Side-chain changes in a minibinder for calmodulin-like protein 4

The starting design was a helical minibinder of 93 residues, directed at calmodulin-like protein 4. All structures and effects below were predicted by a structural model and, though plausible, have not been verified by experiment.

Target sequence: MAKFLSQDAIQKFKECFSLYDKKGKGKIPAGDLLTVMRCLGTCPTPGEVTRHLQVHKIGKDGEVDFSTFLTIMYRQQKQEDPENEIMVAMLMSDKQKKGVIPLKELRAKLTQMGEKLTPEEVDDLLKGVKVGPDGMVKYEEFVRQITLPVPDY

Starting binder sequence: SRLERKIERLRERYGADDPATQEAVLLLEEYARSPSAQRRAREYALRFLSPEAASAILRWTLFQIVLEEGAEGDDEEDEEKFIEYARFLANRR

Here is the predicted structure of the unmutated complex.
């Protein structure tokens, strides 16, 4: 049966997809697929994108139509495990497996590495995080909190 | 380049045909590309996803942090952590 996505989700996917559909033909270059998927909240690896393209018999110089894109997004969302993925990343920084990270270290990494979020963006991400009296965050609790289903706000 | 040398070392040490090695190489090659496309993805996520997209942004940011630490690290311990992360990703299905 056709997978039911919310009307809001399909609209957001179409808006982002359309930014990369330069010719208005309902297709995007396969080379943009990774970027569009990440814009829309999935975290595919380059290897996963290659596999999606292979399954749909699309060469790396080919194009992806919107219907195929929706199928790929659905498949990718089903295979991702956001809670576990964040936990694995946190555990890699916790050599002694103490289950905690200093709040200062977490803030420093988020502002200084990767995307280099602004302090305001970091404050928004960490809103509501529970910090122990020693300045430490129990990241398992934090990860579970931020990976709960997104509310309908 | 330093990343090309790191790639050769990973292939030699962990096996060129190993799925974790192949994933690690792909991750390092992505890191070597211009980050402007990745920044555009973040800007779109912040603009077009609702404010409740915090977990998606965090996942993306942490993924990039692990990539940066793996690409910049010369320590054998950092290399082992990076290959284990790549193995985790390669087994995600």
């Amino acid at each position: 049966m056709a997978k039911f996505l919310s009307q809001d989700a399909i609209q957001k996917f179409k808006e982002c997809f359309s930014l990369y559909d330069k010719k208005g033909k309902g297709k995007i270059p396969a080379g943009d697929l990774l970027t569009v998927m990440r814009c829309l909240g999935t975290c595919p690896t380059p290897g996963e994108v290659t596999r999606h393209l292979q399954v749909h018999k699309i060469g790396k110089d080919g194009e992806v139509d919107f219907s195929t894109f929706l199928t790929i997004m659905y498949r990718q969302q089903k295979q991702e495990d956001p809670e576990n993925e964040i936990m694995v990343a946190m555990l890699m920084s916790d050599k002694q497996k103490k289950g905690v990270i200093p709040l200062k270290e977490l803030r420093a990494k988020l502002t200084q590495m990767g995307e280099k979020l602004t302090p305001e963006e970091v404050d928004d991400l960490l809103k509501g995080v529970k910090v122990g009296p020693d300045g430490m965050v129990k990241y398992e609790e934090f990860v579970r909190q931020i990976t709960l289903p997104v509310p309908d706000y | 380049s330093r990343l090309e040398r790191k790639i050769e070392r990973l292939r030699e040490r962990y096996g060129a045909d190993d799925p974790a090695t192949q994933e690690a190489v792909l991750l390092l090659e992505e890191y070597a590309r211009s980050p402007s496309a990745q920044r555009r993805a973040r800007e779109y996520a912040l603009r077009f996803l609702s404010p409740e997209a915090a977990s998606a942004i965090l996942r993306w940011t942490l993924f990039q942090i692990v990539l940066e630490e793996g690409a910049e690290g010369d320590d054998e311990e950092d290399e082992e952590k990076f290959i284990e992360y790549a193995r985790f990703l390669a087994n995600r299905r």

Binder helix 4 ran through the middle of the interface, laying Ile57, Leu58, Leu62 and Ile65 against a largely hydrophobic surface that included target Ile86, Leu110, Leu117 and Leu125. Helices 2, 3 and 5 flanked it with a mixture of nonpolar contacts and salt bridges. Each variant was made from the running best and compared with it.

1. Changing binder Glu30 to Arg, Arg40 to Gln and Lys81 to Tyr was predicted to weaken binding. Glu30 had formed a salt bridge with target Arg38, Arg40 had grazed target Cys39, and Lys81 had rested on target Met92. The variant could not be placed reliably, so no single change could be blamed. The starting design was retained.

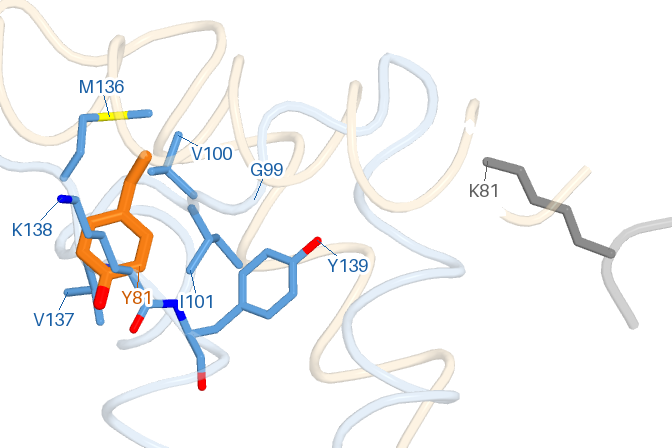
Lys81 to Tyr, laid onto the earlier pose, with target Gly99 to Ile101 and Met136 to Tyr139; in the close-ups, old side chains are gray, new ones orange and target residues blue. These views use one predicted model apiece and draw its polar contacts as dashes; the text counts only contacts that most of the models share.

2. Changing binder Ala54 to Pro was expected to strengthen the complex. Near the start of helix 4, alanine had only brushed target Leu125, whereas proline packed against target Ile146. Binder Phe48 and Leu49 also gained contacts with target Leu19 and Gly41, respectively. Proline is well tolerated in a helix's first turn, where it may have added both rigidity and nonpolar surface. This variant became the running best.

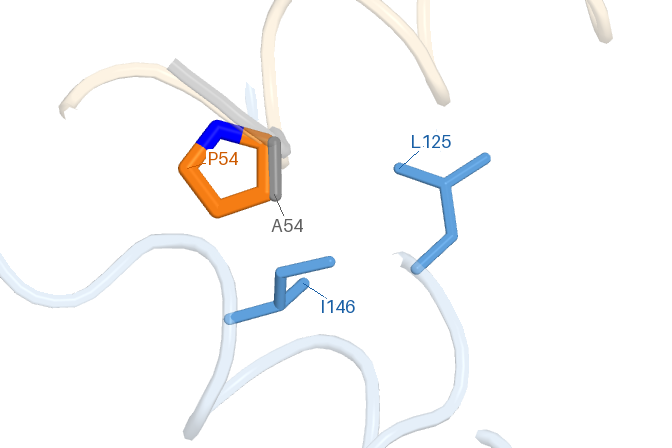
Ala54 to Pro, with target Leu125 and Ile146.

3. There was reason to expect that changing binder Glu68 to Lys would make binding weaker. In helix 4, glutamate had lain against target Met113 and hydrogen-bonded to the backbone of target Gly114. Lysine held no lasting contact, perhaps because its charged amine cannot accept a hydrogen bond. Glu68 was kept.

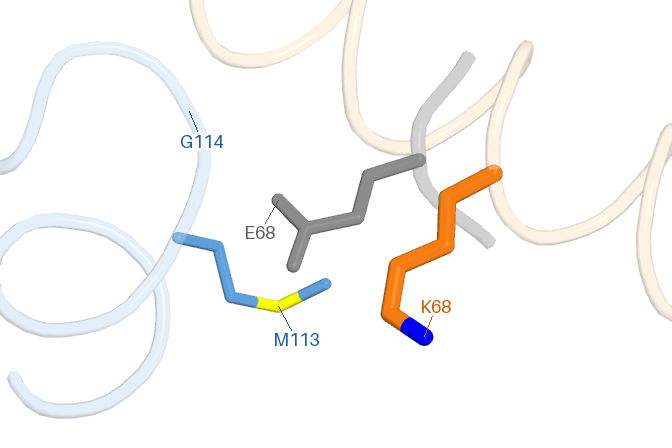
Glu68 to Lys, with target Met113 and Gly114.

4. On the model's prediction, changing binder Glu30 to Arg and Leu46 to Tyr would make binding stronger. Arg30, in helix 2, gave up the salt bridge to target Arg38 but still packed on target Pro46. Tyr46, in helix 3, lightly touched target Glu121 and Asp124, and binder Thr61 gained a hydrogen bond to the backbone of target Glu115. These contacts did not clearly explain the gain, though the bridge was evidently dispensable. Both changes were carried forward.

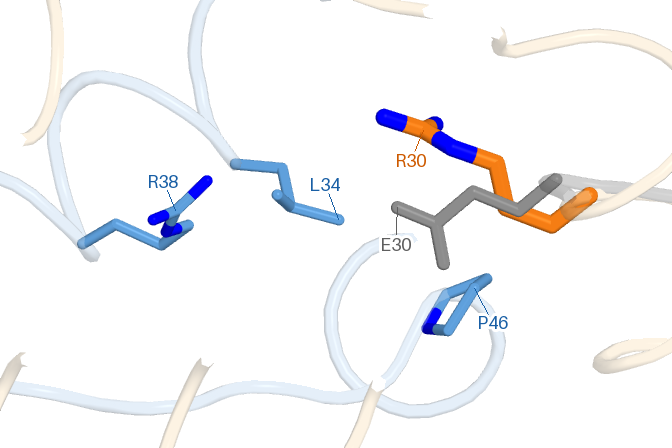
Glu30 to Arg, with target Leu34, Arg38 and Pro46.

5. Changing binder Glu68 to Gln and Arg93 to Gln appeared, in the model, to favor binding. Gln68 preserved the contacts with target Met113 and Gly114, suggesting that this site needed a hydrogen-bonding partner more than a negative charge. At the binder's tail, Gln93 no longer approached target Arg51, possibly easing a repulsion. Either change might have been responsible, and both entered the running best.

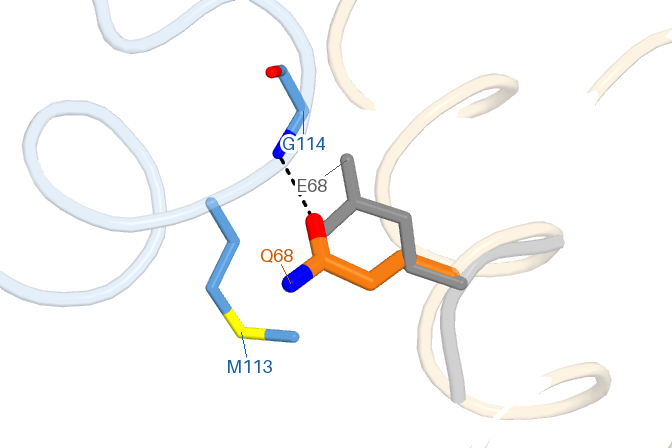
Glu68 to Gln, with target Met113 and Gly114.

6. Binder Leu49 was changed to Ile and Arg59 to Glu, and the predicted hold on the target became looser. Arg59, in helix 4, had formed salt bridges with target Glu80 and Glu85 and a hydrogen bond to the backbone of target Gly41. Glutamate lost these and put a negative charge beside the acids, the likelier source of the penalty. Ile49 still met target Leu40 but no longer Gly41. Neither change was kept.

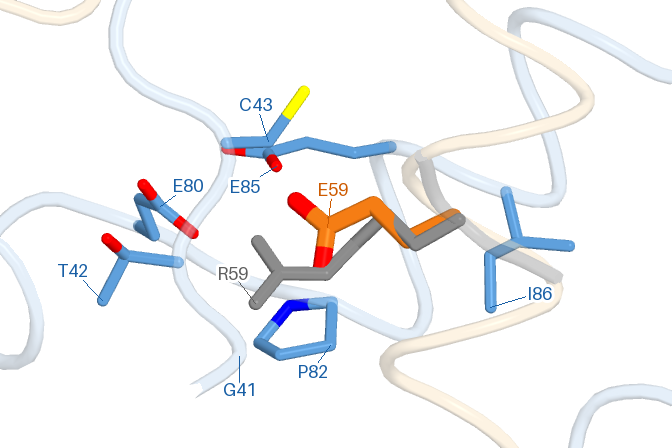
Arg59 to Glu, with target Gly41, Cys43, Glu80, Pro82, Glu85 and Ile86.

7. Changing binder Arg30 to Val, Val66 to Ala and Tyr85 to Asp greatly weakened predicted binding, and no dependable pose emerged. Arg30 had touched target Leu34 and Pro46, while Val66 and Tyr85 together had covered target Val88, Ala89 and Met92. Shrinking one and charging the other plausibly spoiled that nonpolar packing, although the changes were not separated. The running best stood.

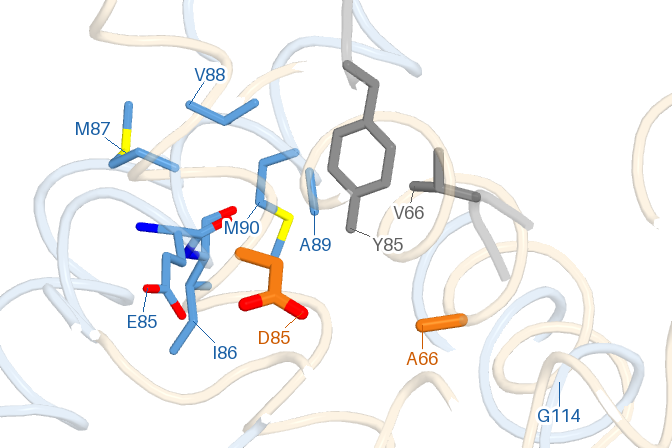
Val66 to Ala and Tyr85 to Asp, laid onto the earlier pose, with target Glu85 to Met90 and Gly114.

8. Changing binder Arg92 to Ile was expected to weaken the complex severely. From the end of helix 5, arginine had paired with target Glu48 and Glu85 and hydrogen-bonded to the backbone of target Cys43. Short, nonpolar isoleucine can do neither, which probably explains why this change alone left the complex without a reliable arrangement. Arg92 stayed.

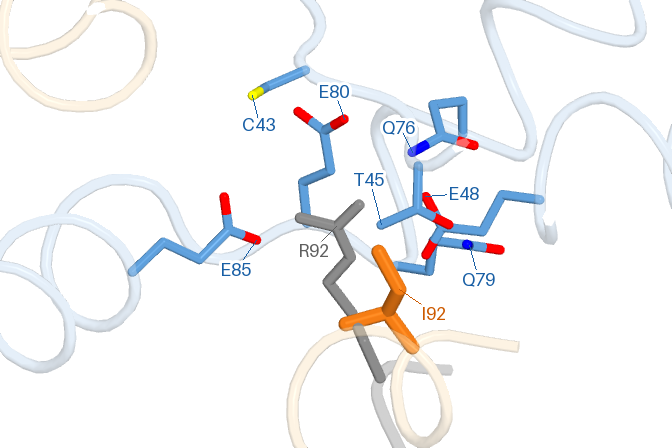
Arg92 to Ile, laid onto the earlier pose, with target Cys43, Glu48, Glu80 and Glu85.

9. With binder Phe48 changed to Arg and Glu52 to Arg, there was reason to expect weaker binding. Phe48, in helix 3, had nestled among target Glu15, Cys16, Leu19 and Leu40. Arg48 traded that packing for a salt bridge to Glu15 and came close to the positive target Lys12. Arg52, where glutamate had made no stable contact, reached target Val150, Pro151 and Tyr153. The new contacts apparently did not repay the loss of the ring, and the variant was dropped.

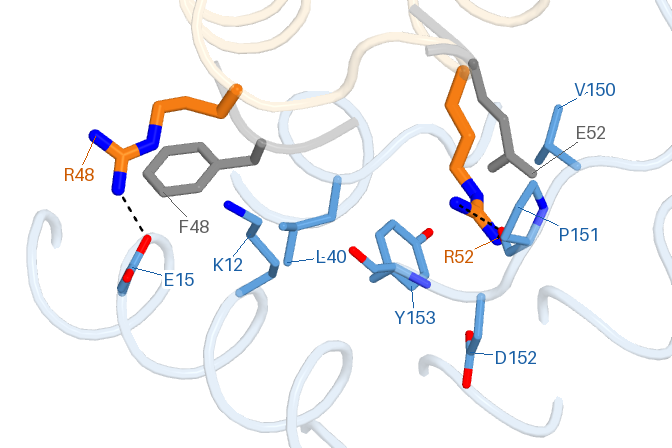
Phe48 to Arg and Glu52 to Arg, with target Lys12, Glu15, Leu40 and Val150 to Tyr153.

10. According to the prediction, changing binder Tyr46 to Asn and Pro54 to Glu would make binding far weaker. In the running best, Tyr46 hydrogen-bonded to target Asp124, and Pro54 lay lightly against target Asp124, Leu125 and Ile146. The variant gave no trustworthy pose. Asparagine may have been too short to reach Asp124, and glutamate may have been repelled by it. Both changes were discarded.

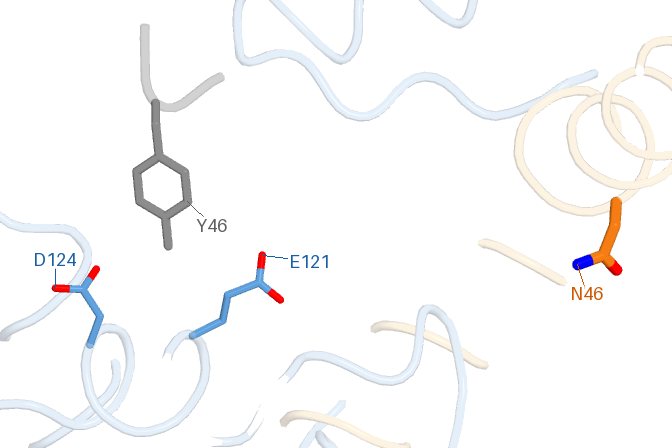
Tyr46 to Asn, laid onto the earlier pose, with target Glu121 and Asp124.

11. Changing binder Glu69 to Ser and Phe88 to Leu seemed, by computation, highly unfavorable to binding. Serine lost the salt bridge from helix 4 to target Lys109 and scarcely reached target Met113. In helix 5, leucine retained phenylalanine's contact with target Val88 but not with target Glu85. Binder Gln64 also lost its hydrogen bonding to target Glu115. Both smaller side chains may have contributed, and neither was adopted.

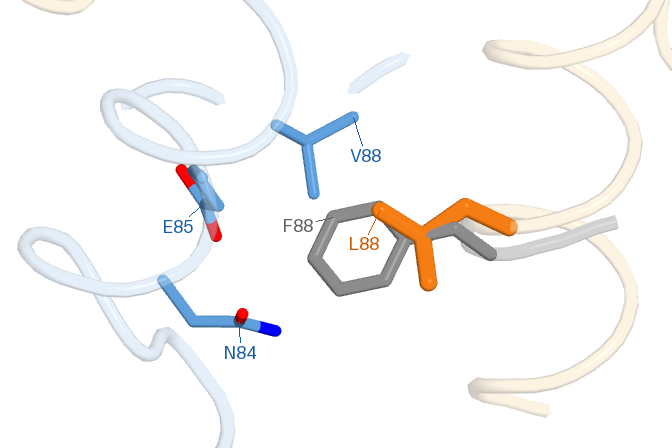
Phe88 to Leu, with target Asn84, Glu85 and Val88.

12. Binder Phe48 was changed to Asn, Pro54 to Arg and Trp60 to Glu; the modelled hold on the target was much looser. Trp60, in helix 4, had packed against target Leu34, Arg38, Cys43 and Glu115, also hydrogen-bonding to the last. No convincing pose remained. Replacing both aromatic rings and the proline with polar groups presumably removed too much nonpolar surface, and the running best was unchanged.

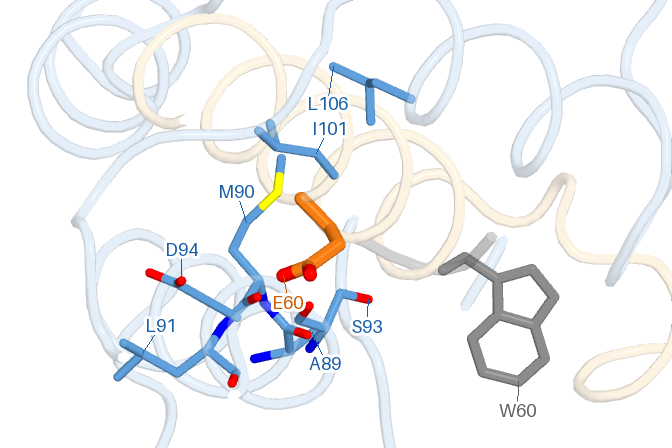
Trp60 to Glu, laid onto the earlier pose, with target Ala89, Met90, Leu91, Ser93, Asp94, Ile101 and Leu106.

13. Changing binder Trp60 to Ala sharply weakened predicted binding, and the model found no secure placement. This variant isolated the tryptophan's contribution. A methyl group could neither fill the space between target Arg38 and Glu115 nor donate a hydrogen bond, which suggested that the indole served as an anchor. Trp60 was retained.

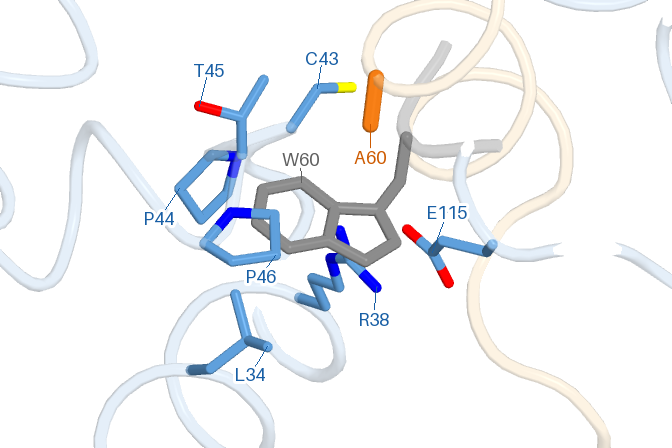
Trp60 to Ala, with target Leu34, Arg38, Cys43 to Pro46 and Glu115.

14. Changing binder Phe48 to His, Trp60 to Phe and Ile65 to Val was expected to weaken the complex greatly. His48 lost its predecessor's packing and merely skimmed target Lys12. Phe60 kept much of the tryptophan's packing but lost target Leu34 and the hydrogen bond to Glu115. Val65 no longer reached target Leu110. Each change looked conservative, but their losses probably accumulated. None was carried forward.

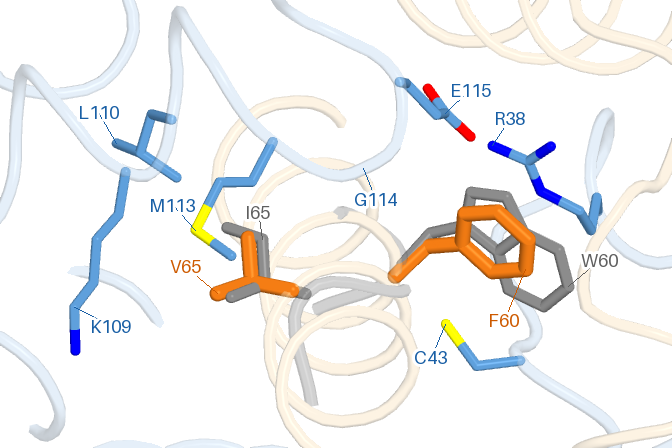
Trp60 to Phe and Ile65 to Val, with target Arg38, Cys43, Lys109, Leu110 and Met113 to Glu115.

15. Changing binder Arg30 to Asp, Ser50 to Gly and Lys81 to Arg gave reason to expect stronger binding. In helix 5, Arg81 packed against target Met92 and Lys95, which lysine had only grazed, despite sharing the charge of Lys95. Asp30 kept the contact with target Pro46 but lost Leu34. Like serine before it, Gly50 made no persistent target contact, though it may have relaxed the loop before helix 4. The credit could not be divided, and all three changes were kept.

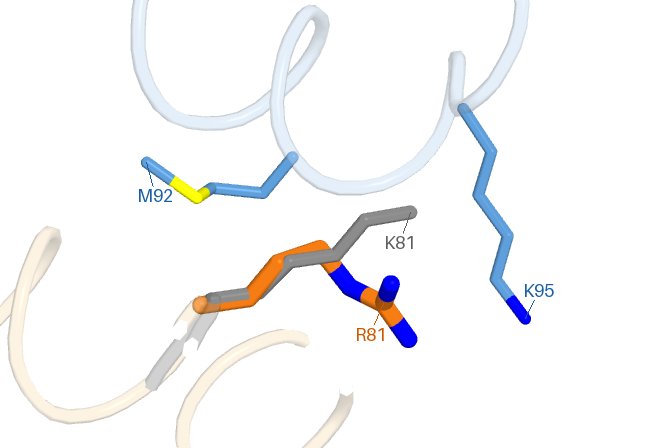
Lys81 to Arg, with target Met92 and Lys95.

This last variant was the best overall, predicted to bind far better than the start and with a confidently modelled interface. Its new residues were Asp30, Tyr46, Gly50, Pro54, Gln68, Arg81 and Gln93.

Final binder sequence: SRLERKIERLRERYGADDPATQEAVLLLEDYARSPSAQRRAREYAYRFLGPEAPSAILRWTLFQIVLQEGAEGDDEEDEERFIEYARFLANRQ

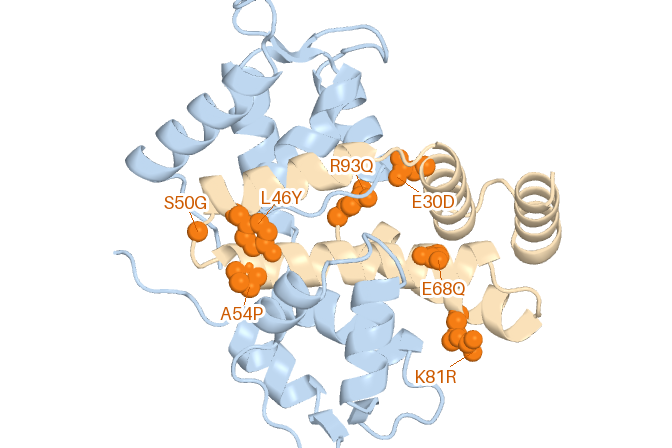
The whole final complex, with the target pale blue, the binder pale orange and side chains that differ from the start as orange spheres.

For this target, the predictions favored a broad nonpolar core on binder helix 4, comprising Ile57, Leu58, Trp60, Leu62, Ile65 and Val66, with Phe48, Tyr85 and Phe88 alongside. They favored arginines at binder positions 59 and 92 to meet target Glu48, Glu80 and Glu85, glutamate at 69 opposite target Lys109, proline at 54, and glutamine or glutamate at 68 for the backbone of target Gly114. Binder position 30 tolerated either charge.

The clearest evidence came from single changes, which supported Pro54 and argued against Ala60, Lys68 and Ile92 in the binder. The combined variants further cautioned against shrinking the core side chains, exchanging the aromatic rings for polar groups, and placing a negative charge beside the target's cluster of glutamates.